Student: The target is the bacterial small ribosomal subunit protein uS15, with this sequence: MLTQEAKSEIIAKYAVHEGDTGSPEVQIAVLTARIAYLTEHLKEHKKDHHSRRGLLKMVGHRRRLLSYLYKKDIERYRSIIAKLNLRK

The starting minibinder is: DIYDRIEELWELLDRLYDLAGPEAIREFAEAVRERSGEDPDTEPVLDSPISVAVYIVGLIDPEEDDPDGPPAEDVLEDFLRLAREFVRRYAQ

Here is the predicted structure of the unmutated complex.
Amino acid sequence: MLTQEAKSEIIAKYAVHEGDTGSPEVQIAVLTARIAYLTEHLKEHKKDHHSRRGLLKMVGHRRRLLSYLYKKDIERYRSIIAKLNLRK
Amino acid sequence: DIYDRIEELWELLDRLYDLAGPEAIREFAEAVRERSGEDPDTEPVLDSPISVAVYIVGLIDPEEDDPDGPPAEDVLEDFLRLAREFVRRYAQ
Repeated sequence: MLTQEAKSEIIAKYAVHEGDTGSPEVQIAVLTARIAYLTEHLKEHKKDHHSRRGLLKMVGHRRRLLSYLYKKDIERYRSIIAKLNLRK
Repeated sequence: DIYDRIEELWELLDRLYDLAGPEAIREFAEAVRERSGEDPDTEPVLDSPISVAVYIVGLIDPEEDDPDGPPAEDVLEDFLRLAREFVRRYAQ
């Protein structure tokens, strides 16, 4: 489970500007942390179908945000991909 | 819906993993990549059912129709058919 402290730390680290809580970069970073947590959870709870569906939806959401950045600003896309190590 | 189909695929991959381990998953993932035309260097090694399921969500947009491409349901049906073939092969 992603704590409020961990979420706040992620928001501060990936903010595009001062006060940023909702840019694509911040949303992608928060989703990435939640996806990692749920992925680990599912190693121990393989038949938790509610968590499986939640994971898939978060991945789809992150993919749409990445697609938006790719179309809008390829350099921001490349930056967040590199920072989060998403291409490998 | 699309997510129901992806969850079905995930269960087939769980079975494939139980039958034949991570190498069979890698083989299936390579077959998916070949059919999709994706650059093989764009994703990490896909050797677990969860990693392949996540990858497939990335290949299709369950929340968006593409009028110029094949319907997501048809693409998933192809992947499901392929997964069943892999399971049959290793189940003997």

All structures and binding effects here are computed rather than measured, so they may be mistaken.

Briefly, what does the first trial, I6Q+E7K, do to binding?

Tutor: It is predicted to impair it severely. In the parent, meaning the best design so far, helix 1 sets Ile6 against target Leu56, while Glu7 lies along target Arg53 and forms a salt bridge with it. The variant has no reliable bound structure. A polar glutamine may suit the leucine poorly, and lysine may repel the arginine, but this trial cannot separate the two. Neither is kept.

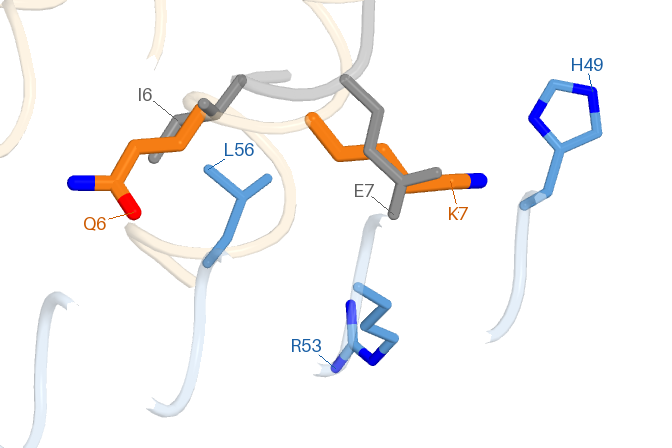
I6Q+E7K near target His49, Arg53 and Leu56, with old side chains gray, new ones orange and target residues blue. Dashes in these pictures mark polar contacts in a single prediction; the description keeps to bonds found in a majority of the models.

Student: Does I50E+A53W leave affinity intact?

Tutor: No, predicted affinity drops sharply. In the parent's helix 3, Ile50 nestles against target Thr39, Leu42 and Leu55, and Ala53 grazes target Leu56. The variant cannot be placed with confidence. A charge on that largely nonpolar patch, a bulky ring in place of a methyl group, or both could be responsible. The parent stays.

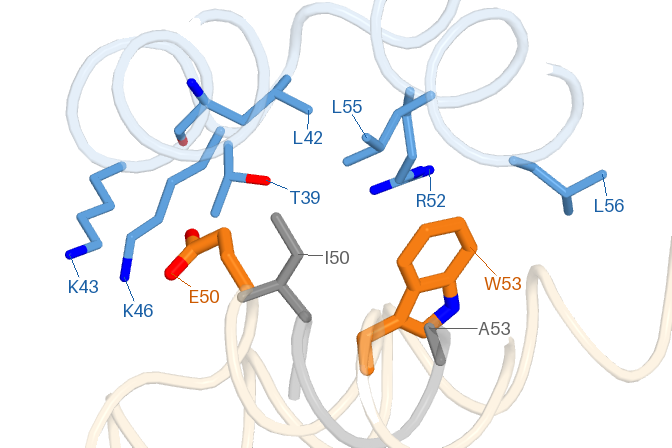
I50E+A53W with target residues including Thr39, Leu42, Leu55 and Leu56.

Student: Does D66P+E85R bind more tightly or more loosely than the parent?

Tutor: Neither; it is expected to bind about as well. Binder positions 66, in a loop, and 85, in helix 4, make no lasting contact with the target before or after. A salt bridge appears between binder Glu11 and target Arg52 without clear benefit, and the replacements are not carried forward.

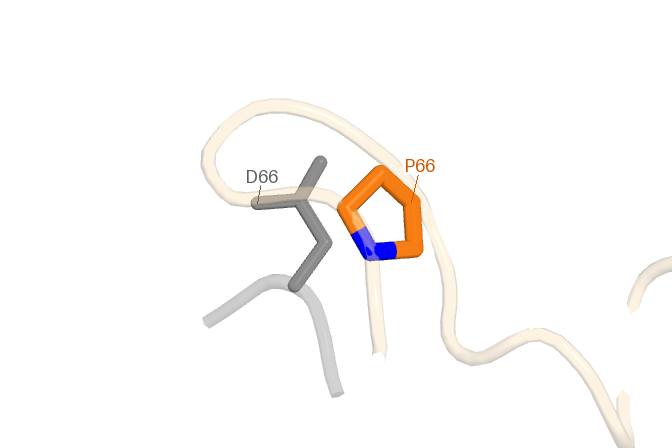
D66P, with the parent laid onto the new pose and no target residue near enough to draw.

Student: Predict the consequence of A53M for target engagement.

Tutor: Probably weaker engagement. Methionine only brushes target Leu56, as alanine does, and binder Trp10 loses its contact with target Leu42. The longer side chain may disturb its neighbours while adding no useful packing, so the binder keeps Ala53.

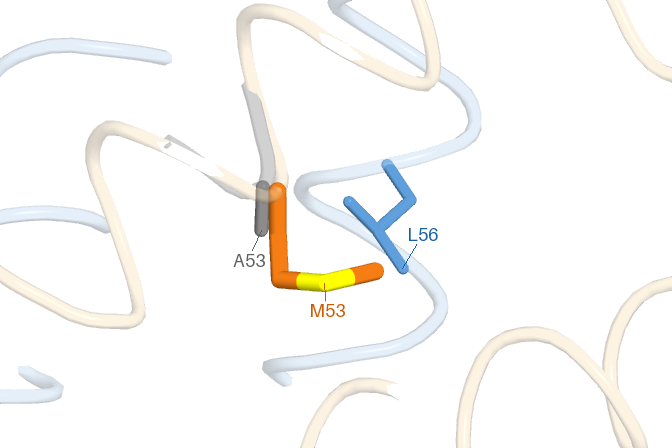
A53M beside target Leu56.

Student: In brief, how does Y3H+D4N affect binding?

Tutor: It greatly impairs predicted binding. In the parent's helix 1, Tyr3 rests on target Arg53, Leu56 and Lys57, and Asp4 pairs with the charge of that arginine. No dependable pose emerges for the variant. Histidine offers a smaller ring and asparagine has no charge, so either could contribute. Both are dropped.

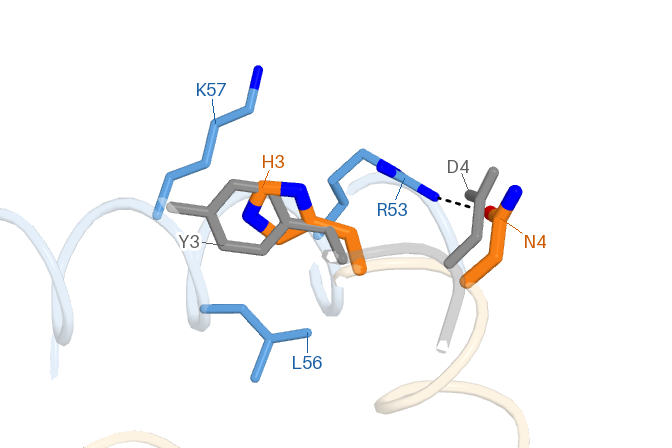
Y3H+D4N near target Arg53, Leu56 and Lys57.

Student: Does E7K alone leave affinity intact?

Tutor: No, computed affinity falls steeply. The parent's Glu7 forms a salt bridge with target Arg53, whereas the lysine variant has no convincing placement. The likely problem is a positive charge facing an arginine-rich surface. This replacement is enough to produce a loss like that in the first trial, which leaves the effect of I6Q unknown. The parent is unchanged.

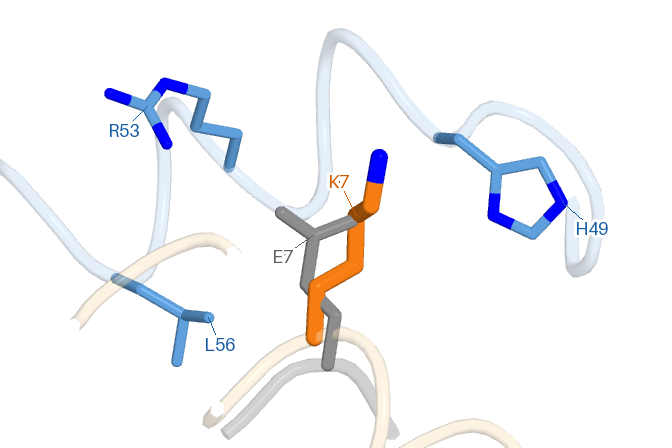
E7K near target His49, Arg53 and Leu56.

Student: Is G58P+D61P a tighter or looser binder than the parent?

Tutor: Tighter, according to the prediction. At binder position 58, in helix 3, proline preserves glycine's backbone hydrogen bond to target Arg63. In the following loop, Asp61's salt bridge with target Arg64 gives way to a glancing contact between Pro61 and target Arg63. Binder Glu63 also leaves target Arg64, while binder Asp65 gains a salt bridge with target Lys71.

Prolines restrict the backbone and may settle this segment in a useful shape, though neither can be credited alone. This variant becomes the parent.

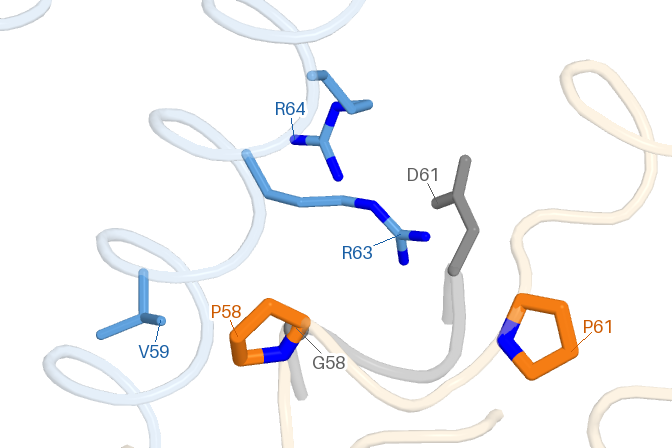
G58P+D61P near target Val59, Arg63 and Arg64.

Student: What should P62A+D65T do to engagement?

Tutor: Probably little or nothing. The binder loop gives up Pro62's packing against target Arg63 and Asp65's salt bridge with target Lys71. Ala62 makes no consistent contact, but Thr65 hydrogen-bonds to target Arg63 and touches both it and Ser67. Binder Glu64 adds packing and a salt bridge with target Arg64, plus a backbone hydrogen bond to target Lys71. Gains and losses seem to cancel, and the parent stays.

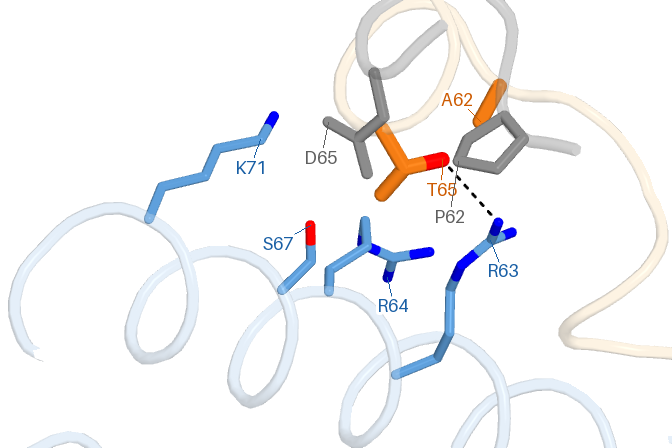
P62A+D65T near target Arg63, Arg64, Ser67 and Lys71.

Student: Briefly, Y3N+V57I and binding?

Tutor: Predicted binding is much worse. The parent's Tyr3 covers target Leu56 and Lys57, and Val57, in helix 3, meets target Leu56 and Val59. The variant's pose is too uncertain to read contacts from. Losing the aromatic ring may remove important packing, and isoleucine may crowd a close fit, but their shares are unknown. Neither is kept.

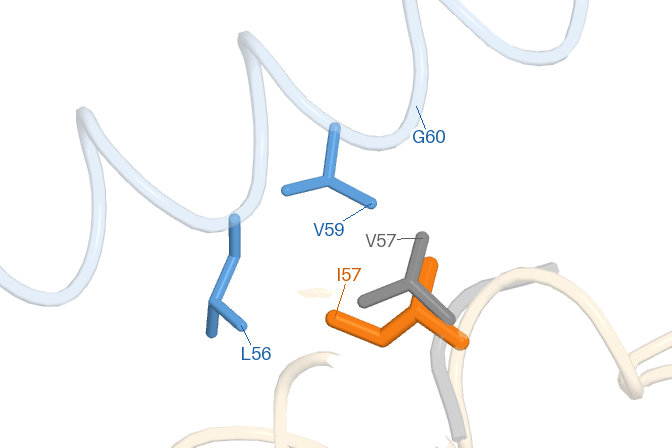
V57I near target Leu56, Val59 and Gly60, with the variant laid onto the parent's pose.

Student: Is affinity preserved with V57L?

Tutor: No, modelled affinity drops. Leucine still touches target Leu56 and Val59 and even adds a backbone hydrogen bond to target Arg63, but binder Val54 loses contact with target Val59. The larger side chain may hold the neighbouring helical turn away from the target. The binder retains Val57.

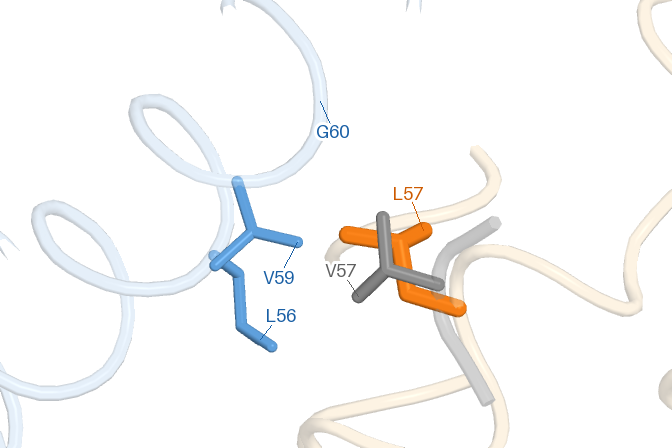
V57L near target Leu56, Val59 and Gly60.

Student: Does W10F+D65W hold the target more tightly or more loosely than the parent?

Tutor: Far more loosely, in the prediction. The parent's Trp10, in helix 1, lies against target Arg52 and Leu56, and its Asp65 pairs with target Lys71. No trustworthy complex emerges for the variant. Phenylalanine has less surface to lay against the target, while tryptophan brings bulk to the loop and removes a charge. Either could matter, and both are discarded.

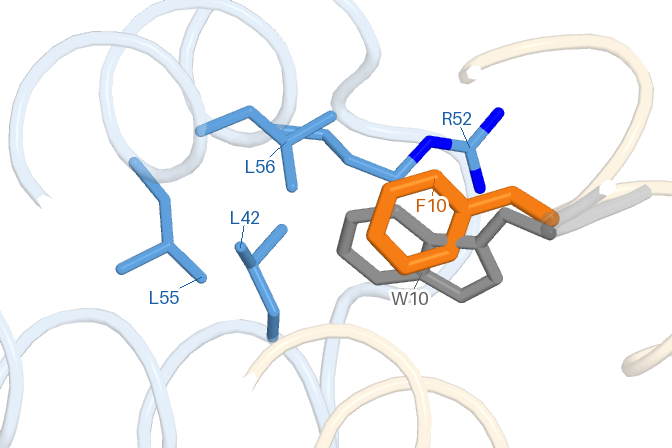
W10F among target Leu42, Arg52, Leu55 and Leu56.

Student: Predict what P58E does to engagement.

Tutor: It probably strengthens it. Glutamate keeps proline's backbone hydrogen bond to target Arg63, and adds packing against target Val59 and a salt bridge with target Arg62. Binder Asp65 also gains a hydrogen bond to target Ser67. Glutamate seems well matched here, with methylene groups for the valine and a carboxylate for the arginine. The new parent carries Glu58 alongside Pro61.

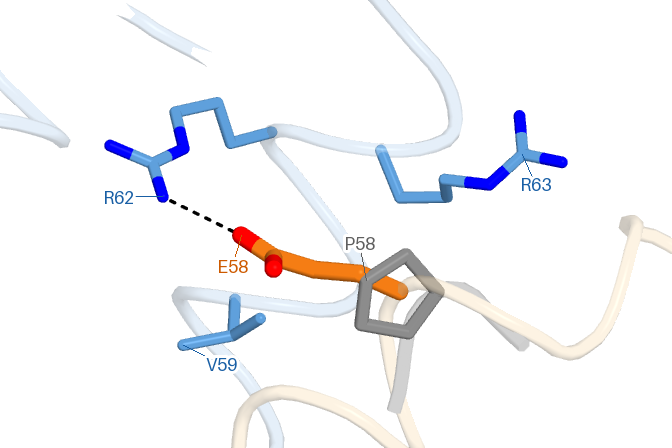
P58E near target Val59, Arg62 and Arg63.

Student: In short, what does W10G+D14N do to binding?

Tutor: It is predicted to impair it. In this parent, Trp10 contacts target Leu42, Arg52 and Leu56, and Asp14, a helical turn away, forms a salt bridge with that arginine. Gly10 offers only a backbone hydrogen bond to target Arg52, while Asn14 leans on target Lys46 and hydrogen-bonds to its backbone.

Binder Glu11 and Asp18 gain salt bridges with target Arg52 and Lys46, respectively. Binder Ile50 trades target Thr39 for Arg52, and binder Tyr3 leaves target Leu56. The new contacts apparently fall short of replacing the lost packing, and the parent stays.

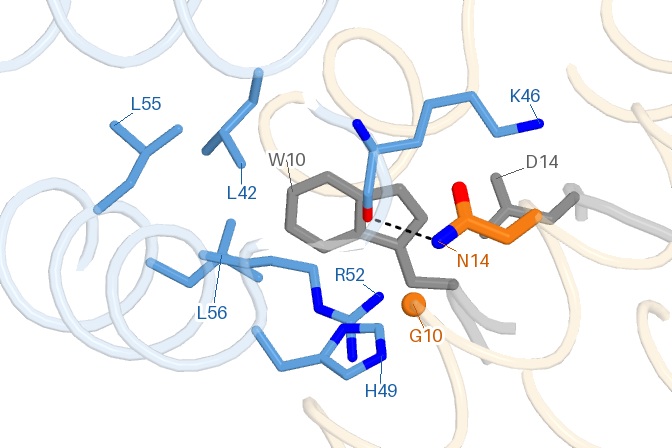
W10G+D14N with target residues including Leu42, Lys46, Arg52 and Leu56.

Student: Does E58Y leave affinity intact?

Tutor: No, expected affinity drops. Tyrosine keeps the backbone hydrogen bond to target Arg63 and rests against that residue, but gives up glutamate's contact with target Val59 and its salt bridge with target Arg62. This suggests that charge and fit matter more here than size. The binder keeps Glu58.

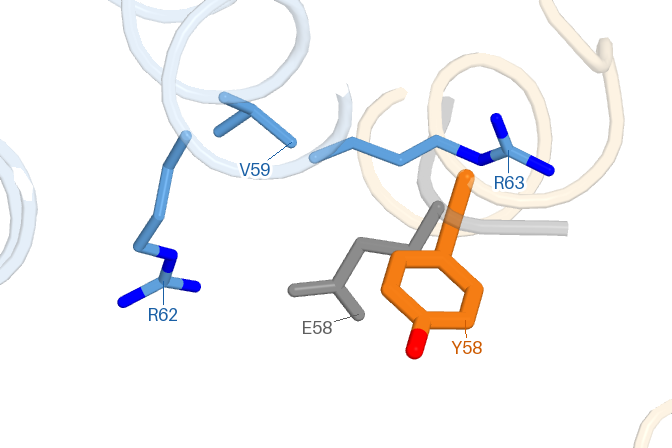
E58Y near target Val59, Arg62 and Arg63.

Student: Does W10G by itself bind more tightly or more loosely than the parent?

Tutor: Much more loosely, as modelled. The ring's contacts with target Leu42, Arg52 and Leu56 again give way to a backbone hydrogen bond to Arg52. Binder Ala53 now meets target Leu56, but binder Tyr3, Glu7 and Ile50 lose their packing against target Leu56, Arg53 and Thr39, respectively. The tryptophan appears to support the interface around it, and it stays.

Since W10G+D14N fares less badly, D14N seems to cushion the loss of the ring, perhaps through the contacts with target Lys46. That need not hold when tryptophan is present.

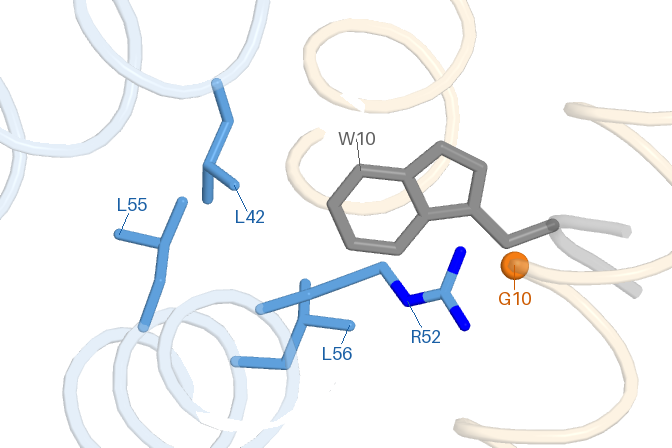
W10G among target Leu42, Arg52, Leu55 and Leu56.

Student: What consequence should E7M+T42P have for engagement?

Tutor: Probably stronger engagement. Binder Glu7 contacts target Arg53, whereas Met7 gives up the salt bridge and stretches across target His49, Arg52, Arg53 and Leu56. In a binder loop, Pro42 touches target Arg87 just as threonine does. Broader packing by methionine is a plausible reason, as is a stiffer loop, but neither replacement is tested alone. Set beside E7K, this suggests that position 7 can do without its negative charge but tolerates a positive one poorly. Both replacements are kept.

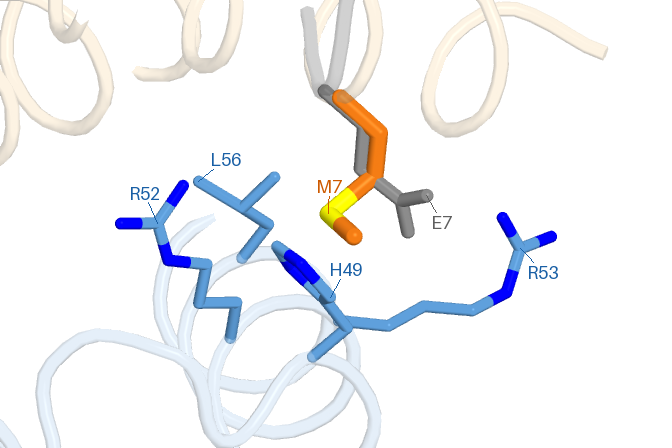
E7M near target His49, Arg52, Arg53 and Leu56.

Student: Which design is best overall?

Tutor: The one carrying E7M+T42P+G58E+D61P relative to the start. It is predicted to bind far better than the starting design, with a confidently modelled interface. Its sequence is: DIYDRIMELWELLDRLYDLAGPEAIREFAEAVRERSGEDPDPEPVLDSPISVAVYIVELIPPEEDDPDGPPAEDVLEDFLRLAREFVRRYAQ

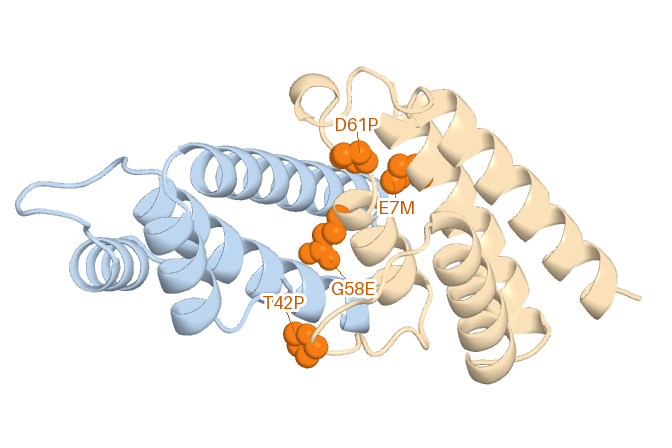
The whole final complex, with the target pale blue, the binder pale orange and side chains that differ from the start as orange spheres.

Student: What does this target want from a binder?

Tutor: The predictions favor nonpolar packing around target Leu55, Leu56 and Val59, bordered by acidic side chains. On binder helix 1, that means a large aromatic Trp10 and probably Tyr3, Ile6 and Met7, though those are judged from paired replacements. On helix 3, it means aliphatic Ile50 and Val54, a small Ala53 and a compact Val57.

Around this core, binder Asp1 and Asp4 pair with target Arg53, binder Glu11 and Asp14 with target Arg52, and binder Glu58 with target Arg62 and Arg87. The binder's loops accommodate Pro42 and Pro61, while their Asp41 and Asp65 reach target Lys88 and Lys71, respectively.

The predictions argue against a positive charge at binder position 7, removing the ring at 10, enlarging 53 or 57, and exchanging the glutamate at 58 for tyrosine. More tentatively, they disfavor a smaller polar residue at 3 and a charge at 50.